# Substitutions in an antibody Fv designed against a Streptomyces carrier domain

The target is a carrier domain-containing protein from Streptomyces, and the sequence used may represent a single domain of it. The site comprises helical segments and adjoining loops, where acidic side chains are interspersed with hydrophobic ones.

Target sequence: MLPAEREARVREIICRVLELDDSELTLDGRFGDDYGADSLNAIEILIDIETDLGVEIDRGVVERMVDLRSILEILEAATAR

Starting Fv: VH: QVQLVQSGAEVKKPGSSVKVSCKASGYTSSYSSFHWVRQAPGQGLEWIGYIRPYSGETEYNQKFKDKATITADESTNTAYMELSSLRSEDTAVYYCARSRRRRLYWGQGTLVTVSS VL: DIQMTQSPSTLSASVGDRVTITCSASSSVASVHWYQQKPGKAPKLLIYTTDKLESGVPARFSGSGSGTEFTLTISSLQPDDFATYYCHQRRKFTPTFGQGTKVEVK

This is the structural model for those sequences.
Amino acid sequence: MLPAEREARVREIICRVLELDDSELTLDGRFGDDYGADSLNAIEILIDIETDLGVEIDRGVVERMVDLRSILEILEAATAR
Amino acid sequence: QVQLVQSGAEVKKPGSSVKVSCKASGYTSSYSSFHWVRQAPGQGLEWIGYIRPYSGETEYNQKFKDKATITADESTNTAYMELSSLRSEDTAVYYCARSRRRRLYWGQGTLVTVSS
Amino acid sequence: DIQMTQSPSTLSASVGDRVTITCSASSSVASVHWYQQKPGKAPKLLIYTTDKLESGVPARFSGSGSGTEFTLTISSLQPDDFATYYCHQRRKFTPTFGQGTKVEVK
Repeated sequence: MLPAEREARVREIICRVLELDDSELTLDGRFGDDYGADSLNAIEILIDIETDLGVEIDRGVVERMVDLRSILEILEAATAR
Repeated sequence: QVQLVQSGAEVKKPGSSVKVSCKASGYTSSYSSFHWVRQAPGQGLEWIGYIRPYSGETEYNQKFKDKATITADESTNTAYMELSSLRSEDTAVYYCARSRRRRLYWGQGTLVTVSS
Repeated sequence: DIQMTQSPSTLSASVGDRVTITCSASSSVASVHWYQQKPGKAPKLLIYTTDKLESGVPARFSGSGSGTEFTLTISSLQPDDFATYYCHQRRKFTPTFGQGTKVEVK
């Protein structure tokens, strides 16, 4: 899967869970502080990413999933293995 | 800022139906949802249900499952709620609210009065 | 469903008072939102995700809590703050409101 294709799927998931327009979502926009996400939203995003992309994300990195950039970095590392 | 404008007050006879509209303007997102909330005179807020415009998905409070029907028209950014078999206890202000960033922004309310 | 119980149901206060309203959930919730409603008006968002202040809301409003216990605080009550306040939880798509707390003139 191309990186751009992966990003597009991740963007759709985040916008759907957080109820955002795509134009609102930036790489460094913080899910909690800027978009009002809580811990259940973060878990929902993780589960939906694992399901859509067919990947397994280490539970230990969930606390680092605070913006789009951090999610894409985690996914890049996971797929490089 | 999302602005919601609801249709005007209605006076209805028992046994009839009413359809309330809610038009959203300003910022809108296909991923946000429309919620309907009831407030009977002197009472608190009761959630009726929602619609997610992007999927058409609806969910209802079990109390209102056979009373309310929620629809939406994405092309006009308008949600509708129809109340059927009206009874005097259905007299209330009915609010629509648009969810954005998982919090609610409310319309002005529509008073529905059911009396003979 | 998660029941939200507010305390007190009615609170008499004077301008300048520190006001605290509590909201108890029947089971743990990740966050709550707080809405203000004045007679004849729609509810207005004050606090989202437990402790975040909505744009345009005065800094005298604050929120805190976790798990099953949440509070809304008005540090110095102003005449504009006499209203009814509702806590609200949104667990997946089954939102529930507290029964409301009316803050009225002492």

Nothing here has been assayed: all structures and effects on binding are model predictions. Numbering is sequential along each chain. Binder residues are labelled heavy-chain or light-chain, and residues without a chain label belong to the target.

## Heavy-chain R101N

With heavy-chain R101N installed, the Fv is predicted to be equivalent to the starting design. In CDR-H3, the arginine forms a salt bridge with target E24 and a hydrogen bond to the D34 backbone. Asparagine gives these up, but retains the backbone-to-backbone bond with E19 and the contact with L20, and adds contact with Y35. The charge therefore appears dispensable. The change is not kept.

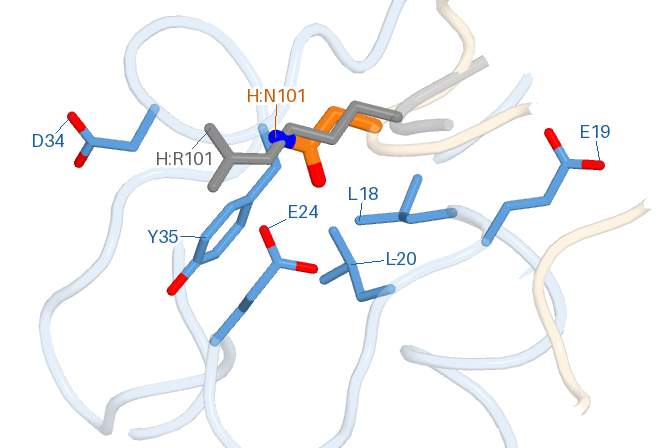
Heavy-chain R101N, with the old side chain in gray, the new one in orange, and target residues including E19, L20, E24 and Y35 in blue. Each close-up shows one of several predicted models, with close polar atoms joined by dashes; the discussion ignores those that don't recur across predictions.

## Heavy-chain Y27K, R100K and R102P

When these changes are made together, predicted binding falls sharply. In the starting design, heavy-chain Y27 grazes D21, heavy-chain R100 pairs with E24, and heavy-chain R102 lies against L18 while hydrogen-bonding to V17 and E19. The candidate cannot be placed reliably on the target. Proline lacks an amide hydrogen and restricts the loop, so it may disrupt the backbone bond to E19, although its effect is not isolated.

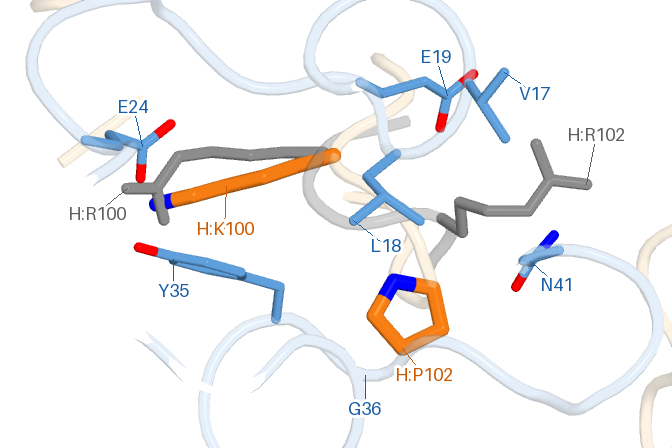
Heavy-chain R102P and R100K superposed on the earlier pose, near target V17, L18, E19 and E24.

## Light-chain K52R

For this binder, light-chain K52R is modelled as binding-neutral. The CDR-L2 lysine only just reaches G32 and D33, whereas arginine rests against G32 and forms a salt bridge with D33. The cost of removing water from the charges may offset the new pairing. The starting design remains the best design so far.

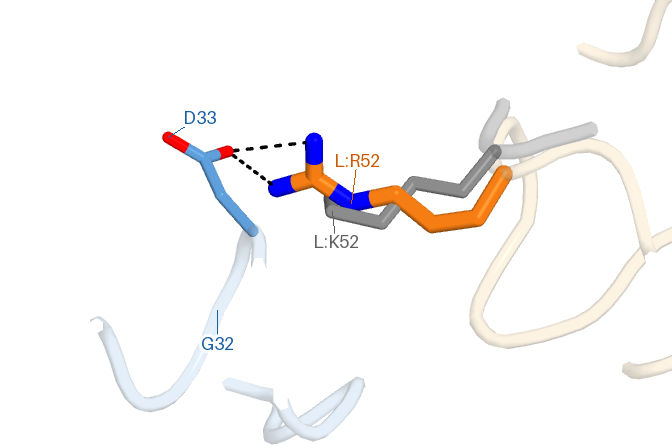
Light-chain K52R beside target G32 and D33.

## Heavy-chain R100K with light-chain K52R, R91N and F93H

This combination yields a binder predicted to be tighter. Heavy-chain K100 loses the arginine's salt bridge with E24, while light-chain R52 gains one with D33. In CDR-L3, light-chain N91 makes a new contact with L40, and light-chain H93, like the phenylalanine before it, has no persistent partner. Light-chain K52R is neutral alone, so the gain probably involves the other changes, but none can be singled out. The whole set is carried forward.

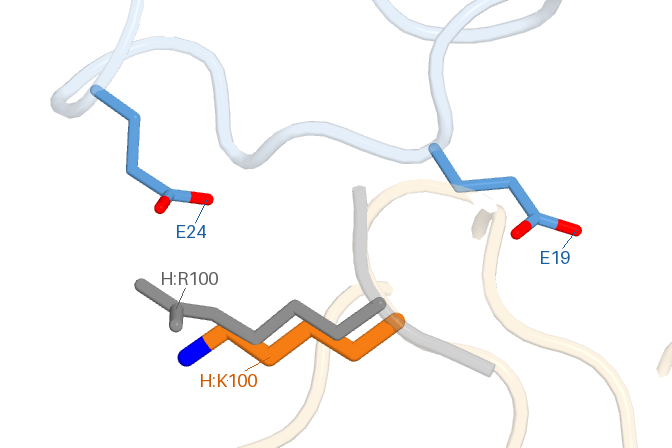
Heavy-chain R100K beside target E19 and E24.

## Light-chain A30G

With light-chain A30G installed, the candidate is expected to match the best design so far. Removing this CDR-L1 methyl group loosens contact with D38 and L40, and light-chain T49 no longer rests on D38. New contacts from heavy-chain Y31 to E12 and from light-chain K92 to L40 may compensate. Alanine is retained.

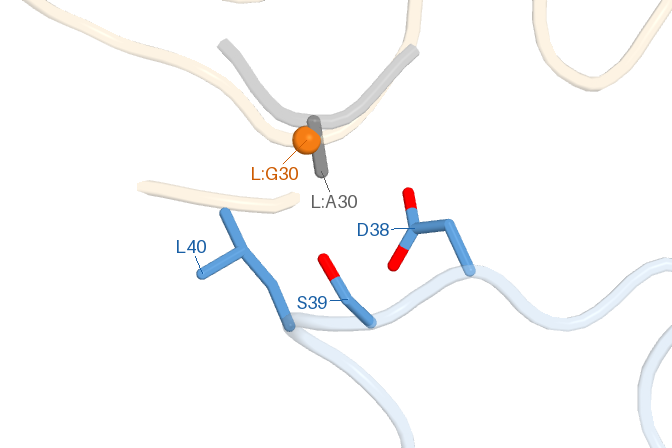
Light-chain A30G beside target D38, S39 and L40.

## Heavy-chain S33R and R101N with light-chain A30G

When these changes are combined, predicted binding goes down. Heavy-chain R33 in CDR-H1 only brushes E19, as the serine does. Heavy-chain N101 keeps the backbone bond with E19, but loses L20 and D34 and replaces the E24 salt bridge with a hydrogen bond. Light-chain G30 scarcely reaches D38 and L40, and light-chain N91 also loses L40. Small losses plausibly accumulate, and the candidate is dropped.

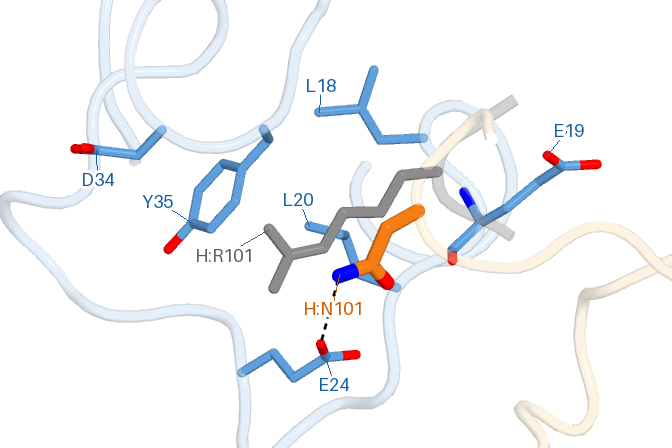
Heavy-chain R101N with target residues including E19, L20, E24 and D34.

## Heavy-chain S29Y, S33R and R102P

This set is predicted to hinder binding severely. Heavy-chain S29 hydrogen-bonds to D21 and the L20 backbone, an arrangement that tyrosine may be too large to preserve, while heavy-chain S33 has only marginal contact with E19. Heavy-chain R102 engages V17, L18 and E19. No dependable bound structure emerges for the candidate. The proline is shared with the earlier collapse, which makes it a likely, though unproven, cause.

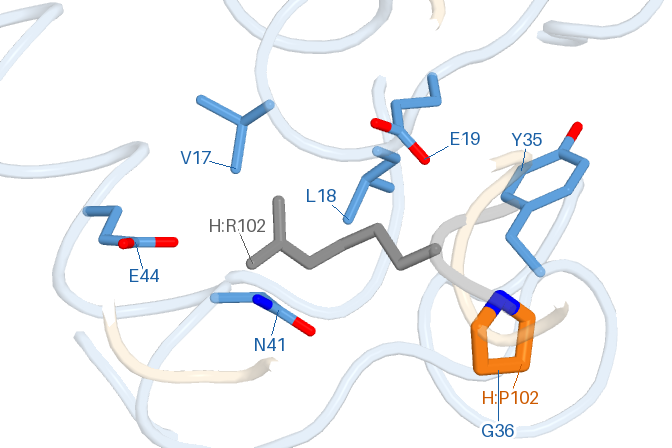
Heavy-chain R102P superposed on the earlier pose, near target V17, L18, E19 and N41.

## Light-chain P95S

Light-chain P95S, applied to the best design so far, yields a tighter binder in the model. Neither residue at this CDR-L3 position contacts the target consistently. Elsewhere, heavy-chain R102 ceases to lie against E19, and light-chain N91 against L40. The contacts do not explain the gain, though releasing the proline constraint may let the loop settle differently. The change is carried forward.

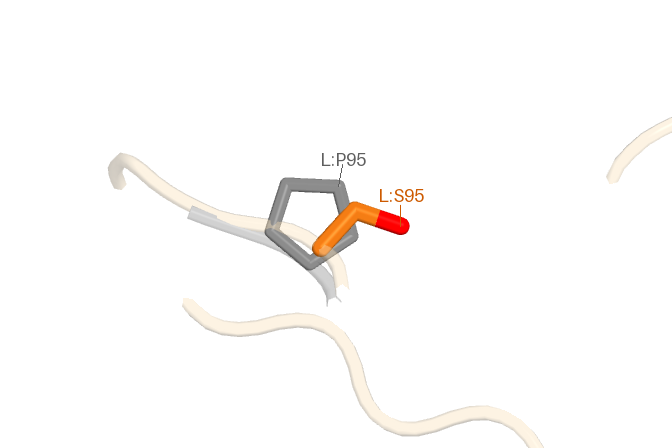
Light-chain P95S, with no target residue near enough to be drawn.

## Light-chain R52K

With light-chain R52K installed, the Fv is predicted to be an equivalent binder. The reversion exchanges the D33 salt bridge for contact with G32, and heavy-chain R102 again rests against E19. Either basic residue seems adequate at this CDR-L2 position. Arginine stays.

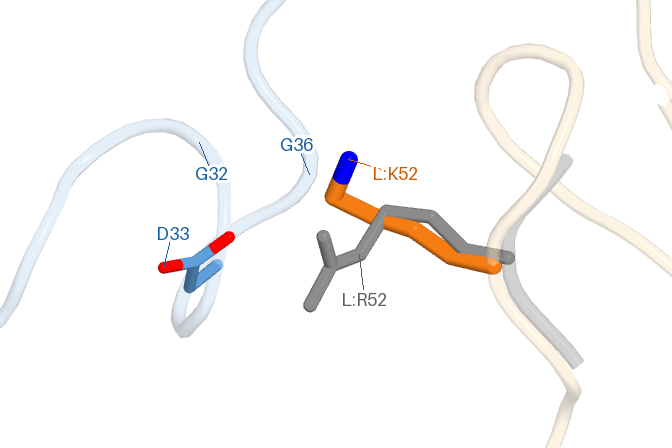
Light-chain R52K beside target G32, D33 and G36.

## Heavy-chain R101K

When heavy-chain R101K is made, computed binding stays put. Lysine preserves the E19 backbone bond, the L20 contact and the E24 salt bridge, and also touches Y35. One long, flexible cation apparently substitutes for another. The change is not adopted.

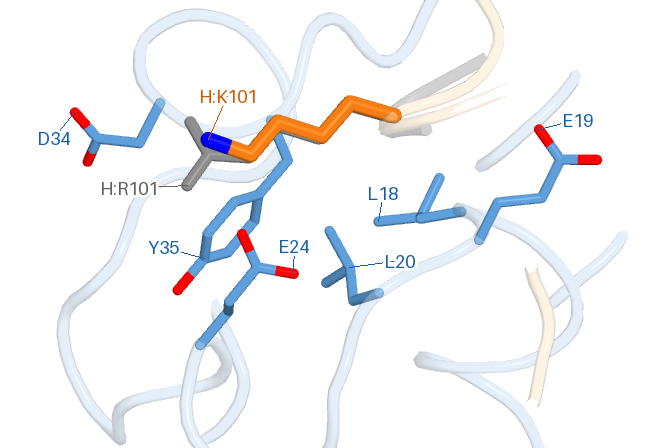
Heavy-chain R101K with target residues including E19, L20, E24 and Y35.

## Light-chain R90G

For this binder, light-chain R90G greatly hinders predicted binding. The CDR-L3 arginine forms a salt bridge with E19, whereas glycine makes no lasting contact. A new salt bridge between heavy-chain R102 and E44 does not make up the difference. The result suggests that E19 needs a positive partner, although glycine may also loosen the loop. The candidate is discarded.

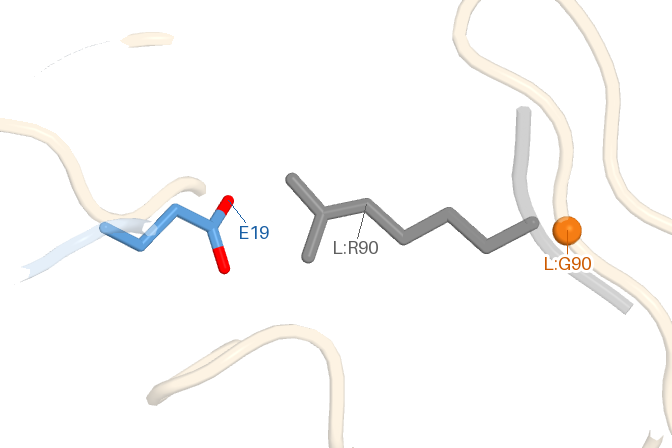
Light-chain R90G beside target E19.

## Heavy-chain R102N

Heavy-chain R102N yields a binder predicted to equal the best design so far. Arginine lies against L18 and N41, hydrogen-bonds to the V17 backbone and bonds to E19 through its own backbone. Asparagine instead hydrogen-bonds to N41, and heavy-chain R101 loses its backbone bond with E19. A shorter, neutral polar side chain thus seems sufficient here, but the change is not kept.

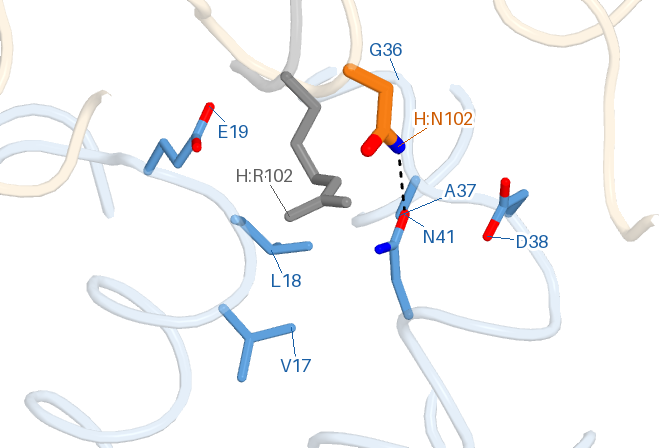
Heavy-chain R102N with target residues including V17, L18, E19 and N41.

## Heavy-chain Y31V and R103K with light-chain A30S

With these changes installed, the Fv is expected to be a markedly inferior binder. Heavy-chain Y31 spans E12, C15 and R16 along a target helix; valine contacts C15, R16 and E19 but no longer reaches E12. Heavy-chain K103 loses the arginine's faint contact with Y35 and G36. Light-chain S30 adds a hydrogen bond to D38, yet light-chain Y48 loses its packing with G36, as does light-chain T49 with D38. Loss of the broad aromatic ring may contribute, but the effects cannot be separated.

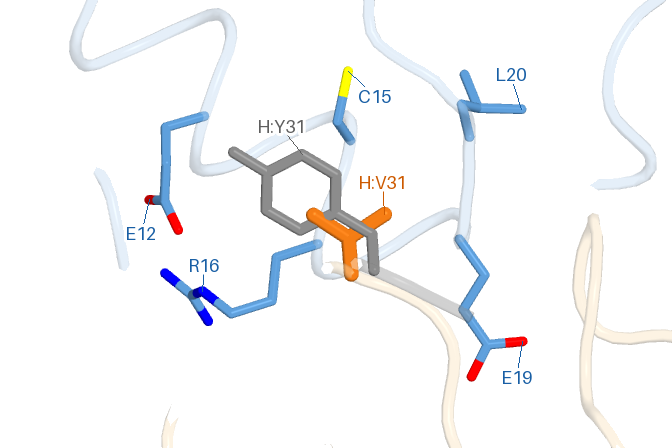
Heavy-chain Y31V with target residues including E12, C15, R16 and E19.

## Heavy-chain R101N in the updated sequence

When heavy-chain R101N is made in the best design so far, predicted binding goes up. Arginine engages E19, L20 and E24. Asparagine instead sits against L18, pairs backbone to backbone with it and keeps a backbone hydrogen bond to E19. It also bonds to N41 and the backbones of Y35 and G36, while heavy-chain R102 gives up L18.

The compact amide appears to suit this cluster of polar groups. The same change is neutral in the starting design, where this network does not form, so its value probably depends on the changes accumulated since. It is carried forward.

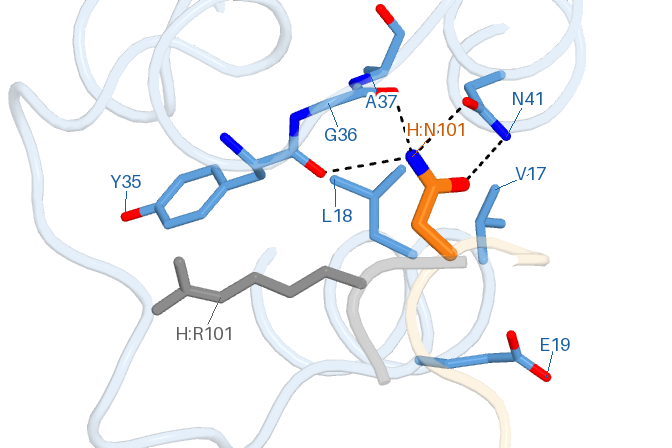
Heavy-chain R101N with target residues including L18, E19, Y35, G36 and N41.

## Heavy-chain S33R and R102Q with light-chain R90D

For this binder, the combination helps predicted binding. Light-chain D90 gives up the salt bridge with E19 and only grazes L40, but heavy-chain R33 replaces the serine's hydrogen bond to E19 with a salt bridge of its own. Heavy-chain Q102 hydrogen-bonds to D38, in place of the arginine's links to E19, D38 and N41. Heavy-chain Y27 switches from D21 to E24, light-chain K92 reaches the V17 backbone, and heavy-chain N101 loses its bonds to the L18 and Y35 backbones.

The positive partner of E19 in effect moves between chains. This could explain why losing light-chain R90 is tolerated here, and why heavy-chain R33 forms no salt bridge in the earlier complex that retains it. Individual contributions are unresolved, and all three changes are carried forward.

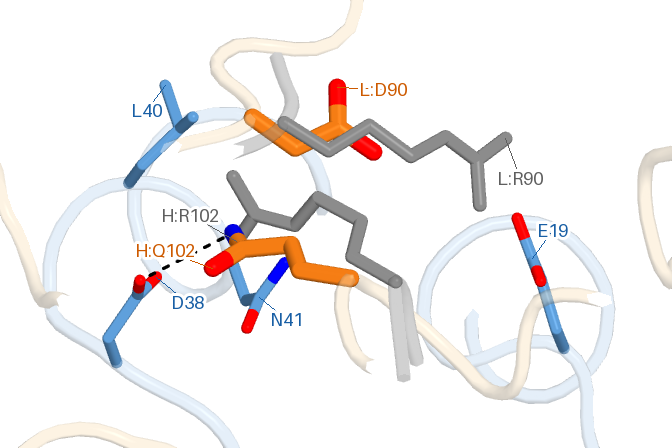
Heavy-chain R102Q and light-chain R90D beside target E19, D38, L40 and N41.

## Heavy-chain N101Q with light-chain S31H and R52H

These changes yield a binder predicted to be much looser. Heavy-chain Q101 contacts E24 rather than L18, E19 and N41. Light-chain H31 abandons the serine's hydrogen bond to D38 for contacts with G32 and G36, and light-chain H52 loses the G32 hydrogen bond and D33 salt bridge. The Fv shifts on the target, separating heavy-chain Y27 from E24 and reducing contact between heavy-chain S29 and L20. Larger side chains may fit poorly where asparagine and serine sit, although no single cause is established.

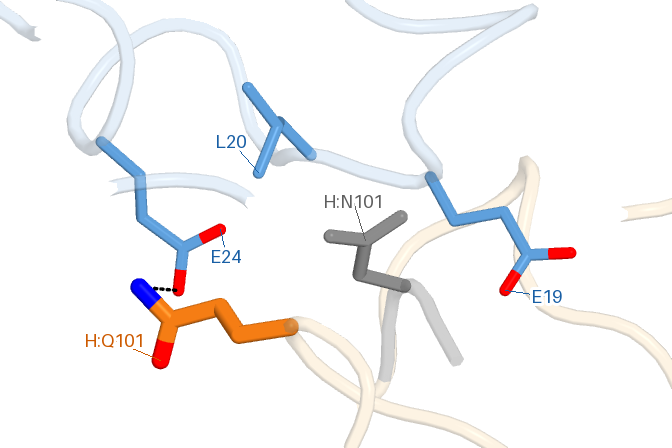
Heavy-chain N101Q, with the previous binder superposed on the new pose, near target E19, L20 and E24.

## Heavy-chain Y31N and S32D with light-chain Y48L and K92L

With this set installed, the Fv is predicted to be a far inferior binder. Beforehand, heavy-chain Y31 hydrogen-bonds to E12 and covers C15, R16 and E19, light-chain Y48 in the framework rests on G36, and light-chain K92 engages E44 and the V17 backbone. The candidate has no trustworthy bound orientation, so its contacts are unknown. Removing aromatic surface and a positive charge while placing heavy-chain D32 near the acidic E19 is plausibly unfavorable. The candidate is dropped.

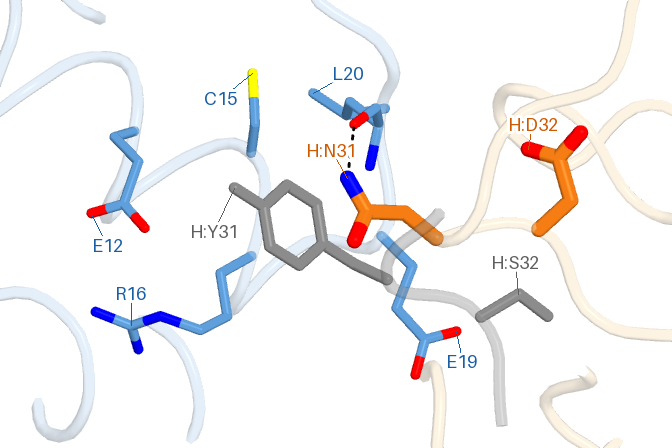
Heavy-chain Y31N and S32D with target residues including E12, C15, R16 and E19.

## Final design and target preferences

The best design overall carries heavy-chain S33R, R100K, R101N and R102Q with light-chain K52R, R90D, R91N, F93H and P95S. It is predicted to bind far better than the starting Fv, and its interface is modelled with confidence.

Final Fv: VH: QVQLVQSGAEVKKPGSSVKVSCKASGYTSSYSRFHWVRQAPGQGLEWIGYIRPYSGETEYNQKFKDKATITADESTNTAYMELSSLRSEDTAVYYCARSKNQRLYWGQGTLVTVSS VL: DIQMTQSPSTLSASVGDRVTITCSASSSVASVHWYQQKPGKAPKLLIYTTDRLESGVPARFSGSGSGTEFTLTISSLQPDDFATYYCHQDNKHTSTFGQGTKVEVK

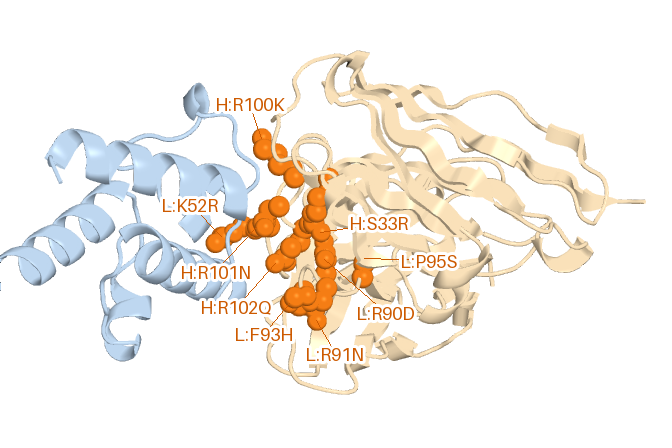
The final complex, with the target in pale blue, the binder in pale orange and side chains that differ from the start as orange spheres.

The predictions favor an interface centered on target E19, with an arginine positioned to pair with it. Heavy-chain R33 fills that role, supported by hydrogen bonds from heavy-chain S99 and the backbone of heavy-chain N101. Other basic residues meet the surrounding acids: heavy-chain K100 pairs with E24, light-chain K92 with E44, and light-chain R52, where lysine also serves, with D33. Despite the acidity of the site, neutral amides suit CDR-H3, with heavy-chain N101 against L18 and N41, and heavy-chain Q102 at D38.

The favored designs also keep aromatic rings at heavy-chain Y31, over C15 and R16, and at light-chain Y48, over G36. Small hydroxyl side chains supply close hydrogen bonds, from heavy-chain S29 to L20, light-chain S31 to D38 and light-chain T49 to G36. Away from the contact surface, serine is preferred to proline at light-chain position 95.

The clearest thing to avoid is leaving E19 without a positive partner. On the weaker evidence of combined changes, the predictions also disfavor proline at heavy-chain position 102, small replacements for heavy-chain Y31, an acid at heavy-chain position 32, and enlarging heavy-chain N101 and light-chain S31 in the final interface.